# Fitting an antibody Fv to a Clostridium DUF1659 protein

How can antibody loops cover an exposed nonpolar patch while also satisfying the polar groups around it? That is the problem posed by this site on a DUF1659 domain-containing protein from Clostridium, where a helix lies beside a strand and a loop.

Target sequence: MAKSTNIKSSLFLKYHLGQDDKGKEVYKTQTFNNVRTAAADEDIYSVGMALGSLLPDPIVEIFRKNVHLLTEN

Starting Fv: VH: QVQLQESGPGLVKPSETLSVTCTVSGGPLISGNIVLGWIRQPPGKGLEWIGSILSPILTEYNPSLKSRVTISVDTSKNQFSLKLSSVTAADTAVYYCARRVLNFPNPKKPSKKKDFYHWGQGTLVTVSS VL: DIQMTQSPSTLSASVGDSVTITCRASQSISNRVAWYQQKPGKAPKLLIYKASNLESGVPSRFSGSGSGTEFTLTISSLQPDDFATYYCQQDRTLEITFGQGTKLEIK

Modelled complex:
Amino acid sequence: MAKSTNIKSSLFLKYHLGQDDKGKEVYKTQTFNNVRTAAADEDIYSVGMALGSLLPDPIVEIFRKNVHLLTEN
Amino acid sequence: QVQLQESGPGLVKPSETLSVTCTVSGGPLISGNIVLGWIRQPPGKGLEWIGSILSPILTEYNPSLKSRVTISVDTSKNQFSLKLSSVTAADTAVYYCARRVLNFPNPKKPSKKKDFYHWGQGTLVTVSS
Amino acid sequence: DIQMTQSPSTLSASVGDSVTITCRASQSISNRVAWYQQKPGKAPKLLIYKASNLESGVPSRFSGSGSGTEFTLTISSLQPDDFATYYCQQDRTLEITFGQGTKLEIK
């Protein structure tokens, strides 16, 4: 049997920069790699929104990335 | 009206761990929008950021110090602390704590709150034999 | 990682002069710059936040400007109390970066 343990969490802010000179939409991602693995998704979302207040460009999406270690039970 | 007060050891021997504590009064320590930070200034030198923690969920450290630095929070005492291991004379500095409240976006009610850092007065820590 | 490059390192001026201190960011930081004044043995004192807003109690002879990557602090009609060290600081991220400082000396 396998056990899954979240060992690393990251927060990604995707924000919209506008269009390039060909009219294509341009996005950028800001990454924070040192998120507490036990943090609830609601708290991570709140932190992401607060960090977005520092950006001149609007946030379109907030992502959580988790890395899980699989071990034998 | 928030006040920050550093408390440190004054003197630390080389190779030991430097520990400084910041006590926060007049405001919360933990919220989804509160940044807590540490800054230092060696005598006669400029200001150097050590690290920050946001709502004890997200931490960032100065890459040059990252291997030696830990920031921790004690909500029961409304305190946060800096630990810097394996110190040398180069770690002699005035250590400052700082606190900042970020705004949550609200398109109906744009925030008028100031979101700059509030600083403590600093505490000198000397690394010497 | 955002680097702040501040110039000049030292500035000599007389009472009544106007001076300008420049700070450049290694990438765009919008208006997320603060300026501090520091006197020997004292903690830094906030003067300007969000590039151009005066903090309460700061004389109107202090002004800030800039956006993106280039920012200035201007002190008009220097007073004796203005001779100090000045720092710019970016606060767009959790990684707080300071300029190297500018020492403003009396001529």

All structures and binding outcomes here are computed, and none is measured. Numbering is sequential along each chain. Binder residues carry VH or VL, and unprefixed residues belong to the target. Each step is compared with the baseline, the best design so far.

## Step 1: VH L102V, VL D91L

Q: VH L102 in CDR-H3 rests on helix residues A50, L51 and L54, while VL D91 grazes L54. What happens when the first shrinks and the second turns nonpolar?

A: The modelled interaction gets weaker, and no reliable pose emerges. Valine may be too short to cover the helix, but either change could be responsible.

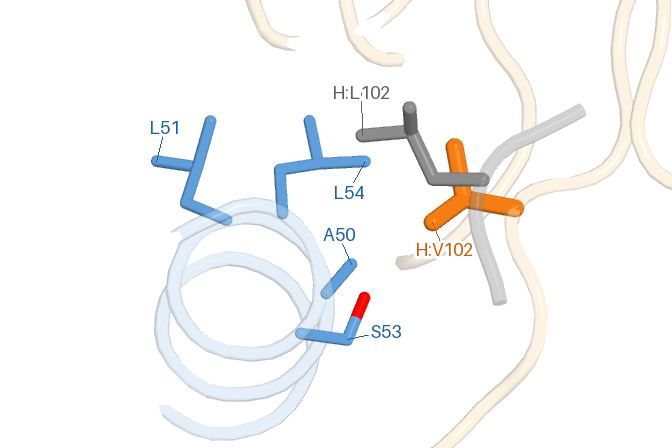
VH L102V near A50, L51, S53 and L54, with the old side chain gray, the new one orange and target residues blue. Here and below, any dashes link polar atoms that lie close in one sampled model; the text goes by what most predictions agree on, which may be fewer bonds.

## Step 2: VH I57Y, VH E60Y, VL D91V

Q: VH I57 in CDR-H2 makes a backbone hydrogen bond with R36 and nestles against A39, D43, I44 and V47. VH E60 brushes F32, N33 and N34, and VL D91 brushes L54. How do two tyrosines and a valine fare?

A: The combination is predicted to be deleterious, and its placement is uncertain. A ring may be too bulky for the space VH I57 fills.

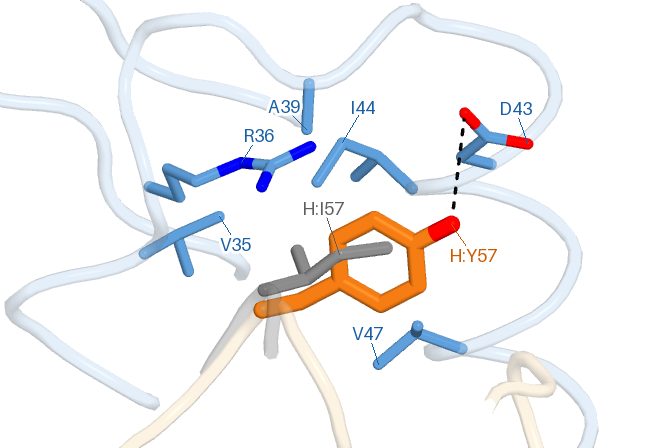
VH I57Y beside R36, A39, D43, I44 and V47.

## Step 3: VH G32A, VH N103S, VL R32D

Q: VH G32 in CDR-H1 skims S46, V47 and A50. VH N103 hydrogen-bonds to S53 through backbone, and VL R32 grazes L54. What follows from an added methyl, a smaller polar group and a charge reversal?

A: Predicted binding weakens. VH A32 meets S46 and V47, VH S103 keeps the bond, and VL R92 gains P56. However, VL R92 loses its hydrogen bond to Q30, VL S30 leaves P56 and VH P105 leaves M49, which may outweigh the gains.

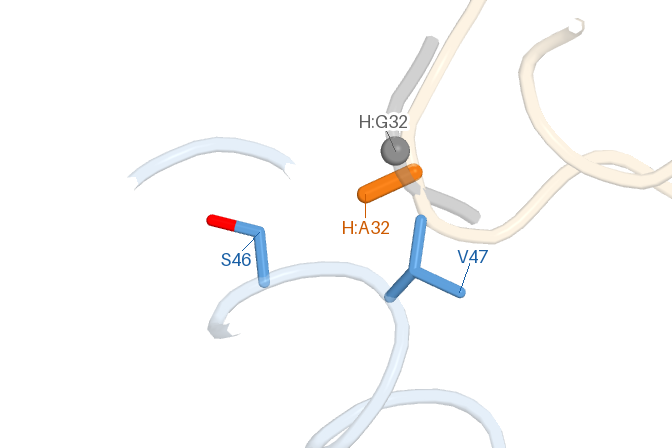
VH G32A beside S46 and V47.

## Step 4: VH R100Q, VH F104I

Q: In CDR-H3, VH R100 just reaches L54 and VH F104 covers M49 and A50. What does removing the charge and the ring do?

A: The modelled interaction weakens. VH Q100 has no lasting contact, and VH I104 keeps only A50. VH L58 gains L51 and VL R32 gains L54, but VH P105 also leaves M49, so uncovering that methionine may contribute.

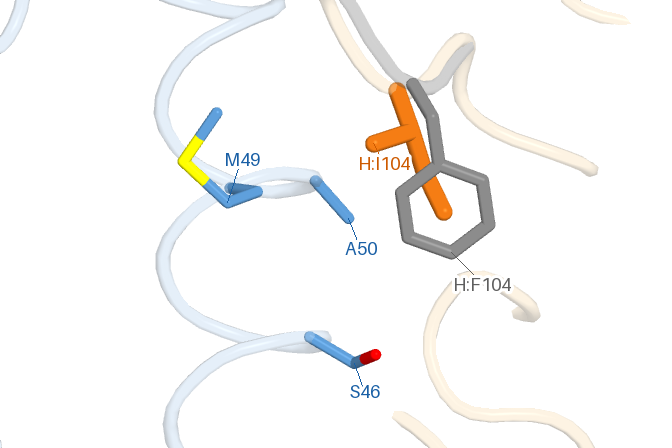
VH F104I near S46, M49 and A50.

## Step 5: VH P56E, VH I57E, VH F104N, VH D115F

Q: VH P56 skims R36 and VH D115 skims L54, while VH I57 and VH F104 lie against the helix. What if the first three positions in the chain turn polar and VH D115 turns aromatic?

A: The set is predicted to be strongly deleterious, with no dependable pose. A plausible cost is burying VH E57 among nonpolar groups and beside the like-charged D43.

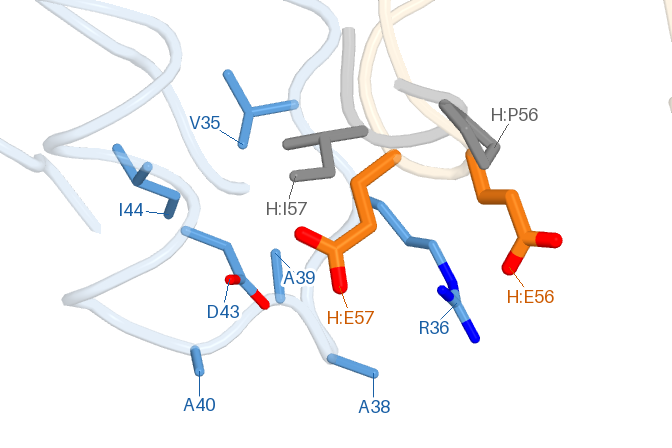
VH I57E and VH P56E laid onto the baseline pose, near R36, A39, D43 and I44.

## Step 6: VH P56G, VH P107K

Q: VH P56 only brushes R36, and VH P107 has no regular target contact. How does replacing both prolines play out?

A: The modelled interaction gets stronger, and both changes enter the baseline. Neither new residue adds a contact, but VH L58 gains V47 and L51, and VL R92 gains P56. The VH N103 bond to S53 disappears, as do VH P105's contact with M49 and VL S30's with P56. Freer backbones may let the loops settle differently.

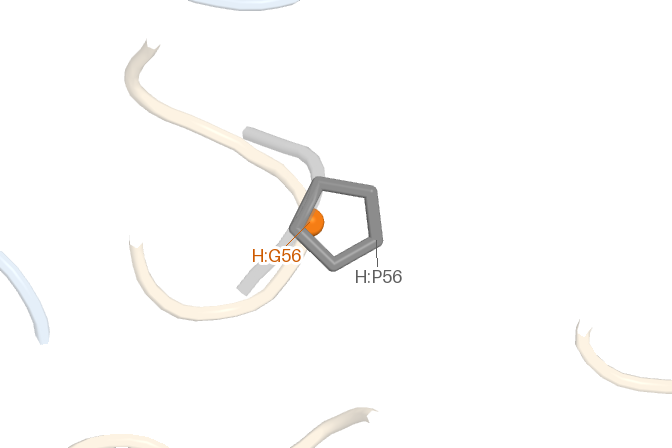
VH P56G, with no target residue close enough to draw.

## Step 7: VH N103E, VH P105L, VL T93L

Q: VH N103 now grazes S53, VH P105 rests on it, and VL T93 in CDR-L3 just reaches L54. What do a glutamate and two leucines bring?

A: They are predicted to be beneficial, and all are carried forward. VL L93 spans F32 and L54, VH E103 restores the backbone-mediated bond to S53, and VH L102 engages L54. VH L105 makes no steady contact, and VL R92 leaves P56. Leucine's nonpolar reach across strand and helix is a likely contributor, though it is not tested alone.

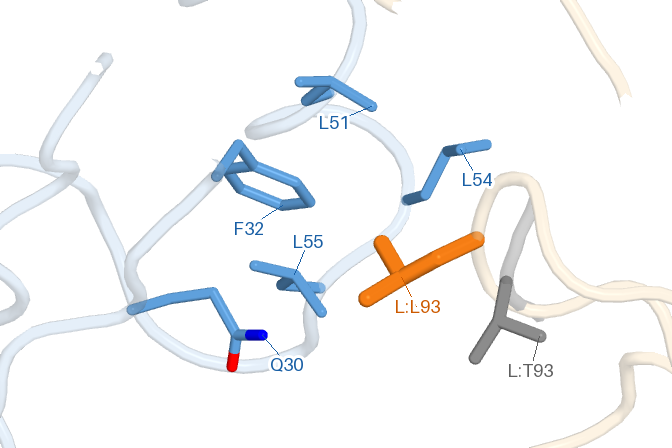
VL T93L among Q30, F32, L51, L54 and L55.

## Step 8: VH T59L, VH E60A, VH L105I, VH D115Q

Q: VH T59 pairs backbones with N34 and makes a further hydrogen bond to it. VH E60 skims F32 and N34, while VH L105 and VH D115 lack steady contacts. What is the effect of this less polar set?

A: The modelled interaction becomes much weaker. VH L59 keeps only the backbone pairing, and the other new residues hold no contact. This edge of the site may prefer polar partners.

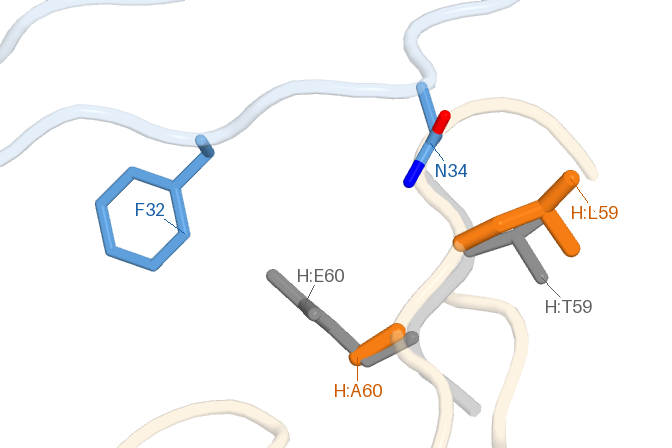
VH T59L and VH E60A beside F32 and N34.

## Step 9: VH F104Y, VH D115V

Q: VH F104 now lightly touches M49, A50 and S53, and VH D115 has no steady partner. How do an added hydroxyl and a lost charge affect the design?

A: The pair is predicted to be deleterious. VH Y104 settles on S53 and VH V115 remains unengaged, so the contacts do not explain the decline.

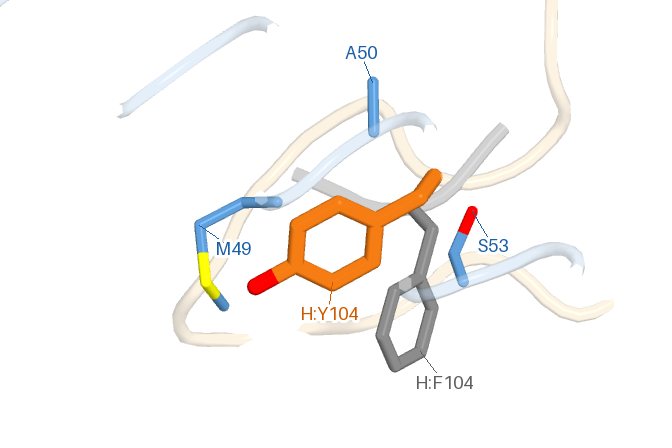
VH F104Y near M49, A50 and S53.

## Step 10: VH S55Y, VH L58H, VH F104Y

Q: VH S55 grazes V47, VH L58 lies against F32 and V47, and VH F104 skims the helix. What happens with polar aromatic rings at all three?

A: Predicted binding falls sharply, leaving the pose unresolved. Histidine may suit leucine's nonpolar surroundings poorly, and VH Y55 could crowd the helix.

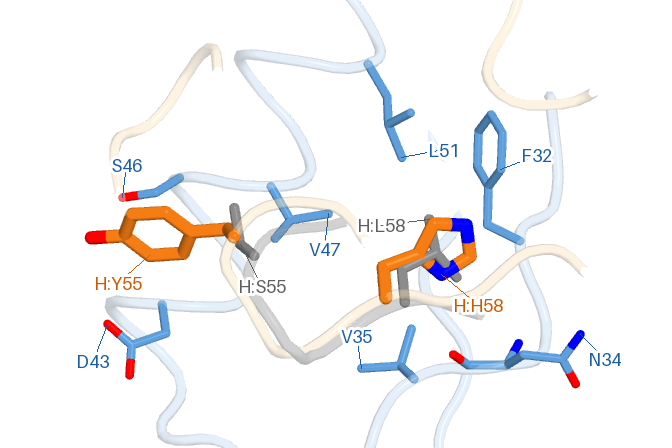
VH L58H and VH S55Y near F32, N34, V47 and L51.

## Step 11: VH N33F, VH L58R, VH R100M

Q: VH N33 contacts A50, VH L58 contacts F32 and V47, and VH R100 brushes L54. How does an arginine in CDR-H2, with nonpolar residues at the other two positions, perform?

A: The modelled interaction gets far weaker, and no trustworthy pose results. Burying a charge between F32 and V47 is one likely penalty.

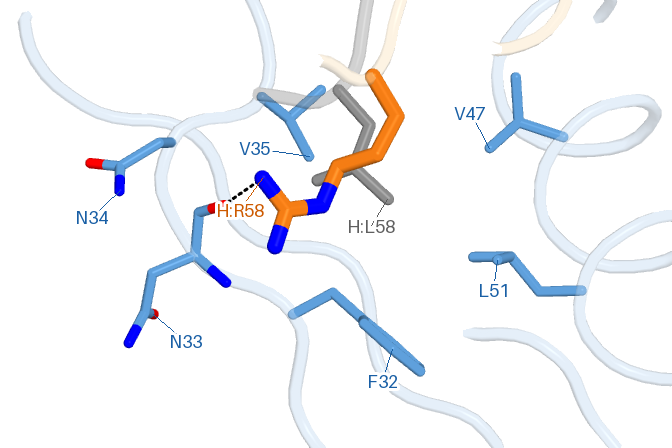
VH L58R near F32, N34, V47 and L51.

## Step 12: VH N33L, VH L54Y, VL R92M

Q: VH N33 sits on A50, VH L54 covers V47 and L51, and VL R92 grazes L54. What do leucine, tyrosine and methionine do here?

A: Together they are predicted to be strongly deleterious. VH L33 keeps A50 and VL M92 gains L55 and P56, but VH Y54 loses V47 and VL L93 loses L54. Contacts at the rim apparently cannot replace a close central fit.

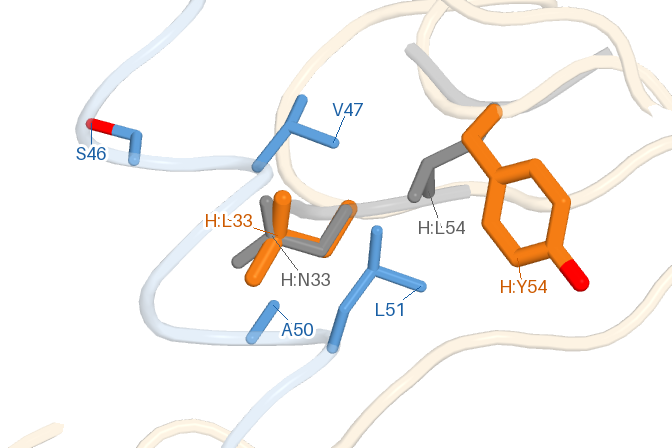
VH L54Y and VH N33L beside S46, V47, A50 and L51.

## Step 13: VH L54F, VH I57N, VH L58Q, VH R100Y

Q: VH L54, VH I57 and VH L58 all meet V47, with VH I57 also bonding to R36, while VH R100 skims L54. What comes of introducing two rings and two amides?

A: A much weaker interaction is modelled, without a credible pose. The amides would probably shed water without finding enough hydrogen-bond partners, and the rings may add crowding.

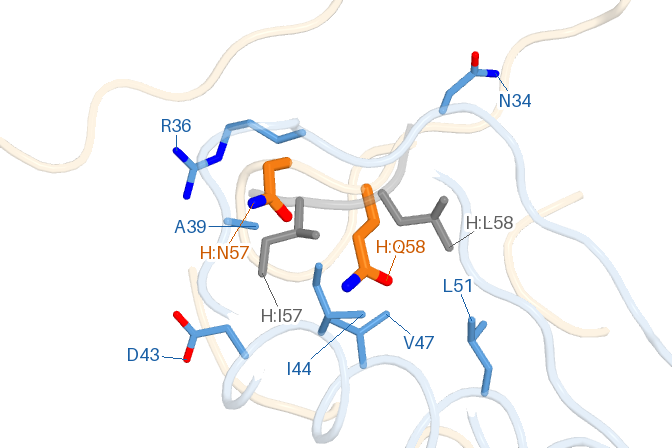
VH I57N and VH L58Q laid onto the baseline pose, near N34, R36, A39, D43 and V47.

## Step 14: VH I57V, VH L102Y, VL L94N

Q: VH I57 contacts R36, A39, D43 and V47, VH L102 rests on L54, and VL L94 brushes L51. How do a smaller, a larger and a more polar side chain combine?

A: The predicted effect is severely deleterious. Yet VH V57 keeps its contacts and adds I44, VH Y102 keeps L54, and VH L58 and VH T59 gain contacts with N34. VL N94 grazes F32 instead of L51. Lost nonpolar cover may matter, but the contacts explain little of so large a drop.

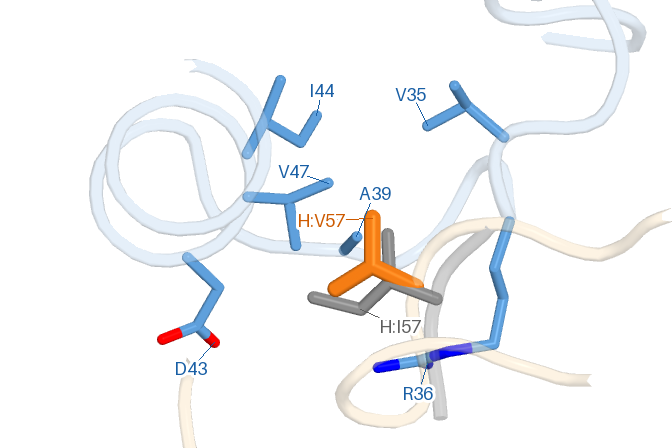
VH I57V beside R36, A39, D43, I44 and V47.

## Step 15: VH G32P, VH T59D, VH K113P, VL S30N

Q: VH T59 hydrogen-bonds with N34, while VH G32, VH K113 and VL S30 have no steady contacts. What do an aspartate, two prolines and an asparagine do?

A: The modelled interaction strengthens, and all four changes are kept. VH D59 retains the N34 backbone pairing and forms a salt bridge with R36. VH P32 meets S46, VL N30 grazes P56, and VH P113 stays unengaged. VH I57 regains I44, VH L58 trades V47 for V35, and framework residue VH I71 makes a backbone-mediated bond to R36. Charge pairing plausibly helps, although no change is isolated.

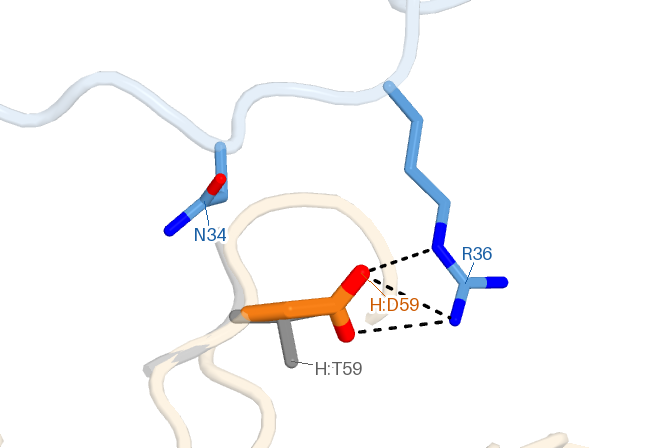
VH T59D beside N34 and R36.

## The resulting design

The best design combines steps 6, 7 and 15. It is predicted to bind far more strongly than the starting Fv, with a confidently modelled interface.

Final Fv: VH: QVQLQESGPGLVKPSETLSVTCTVSGGPLISPNIVLGWIRQPPGKGLEWIGSILSGILDEYNPSLKSRVTISVDTSKNQFSLKLSSVTAADTAVYYCARRVLEFLNKKKPSKPKDFYHWGQGTLVTVSS VL: DIQMTQSPSTLSASVGDSVTITCRASQSINNRVAWYQQKPGKAPKLLIYKASNLESGVPSRFSGSGSGTEFTLTISSLQPDDFATYYCQQDRLLEITFGQGTKLEIK

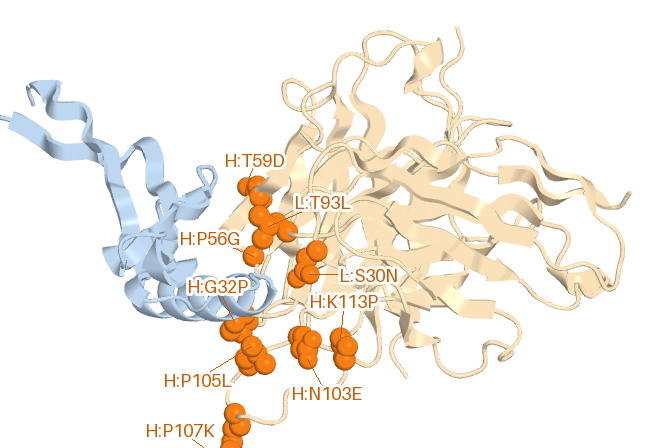
The final complex, with the target pale blue, the binder pale orange and side chains that differ from the start as orange spheres.

## What this target wants

The predictions favor aliphatic side chains over the nonpolar patch: VH L54 on V47 and L51, VH I57 against A39, I44 and V47, VH L58 on F32 and V35, VH L102 on L54, VL L93 across F32 and L54, and VL L94 on L51. Along the target loop, they favor backbone pairing from VH positions 57 and 59 to R36 and N34, with a carboxylate at VH 59 facing R36. Proline at VH 32 and glycine at VH 56 accompany this fit.

They argue against polar or charged residues at VH 57 and 58, rings at VH 54, 57 and 102, shortening VH L102, and leucine at VH 59. Because every step combines changes, these preferences remain inferences about individual positions.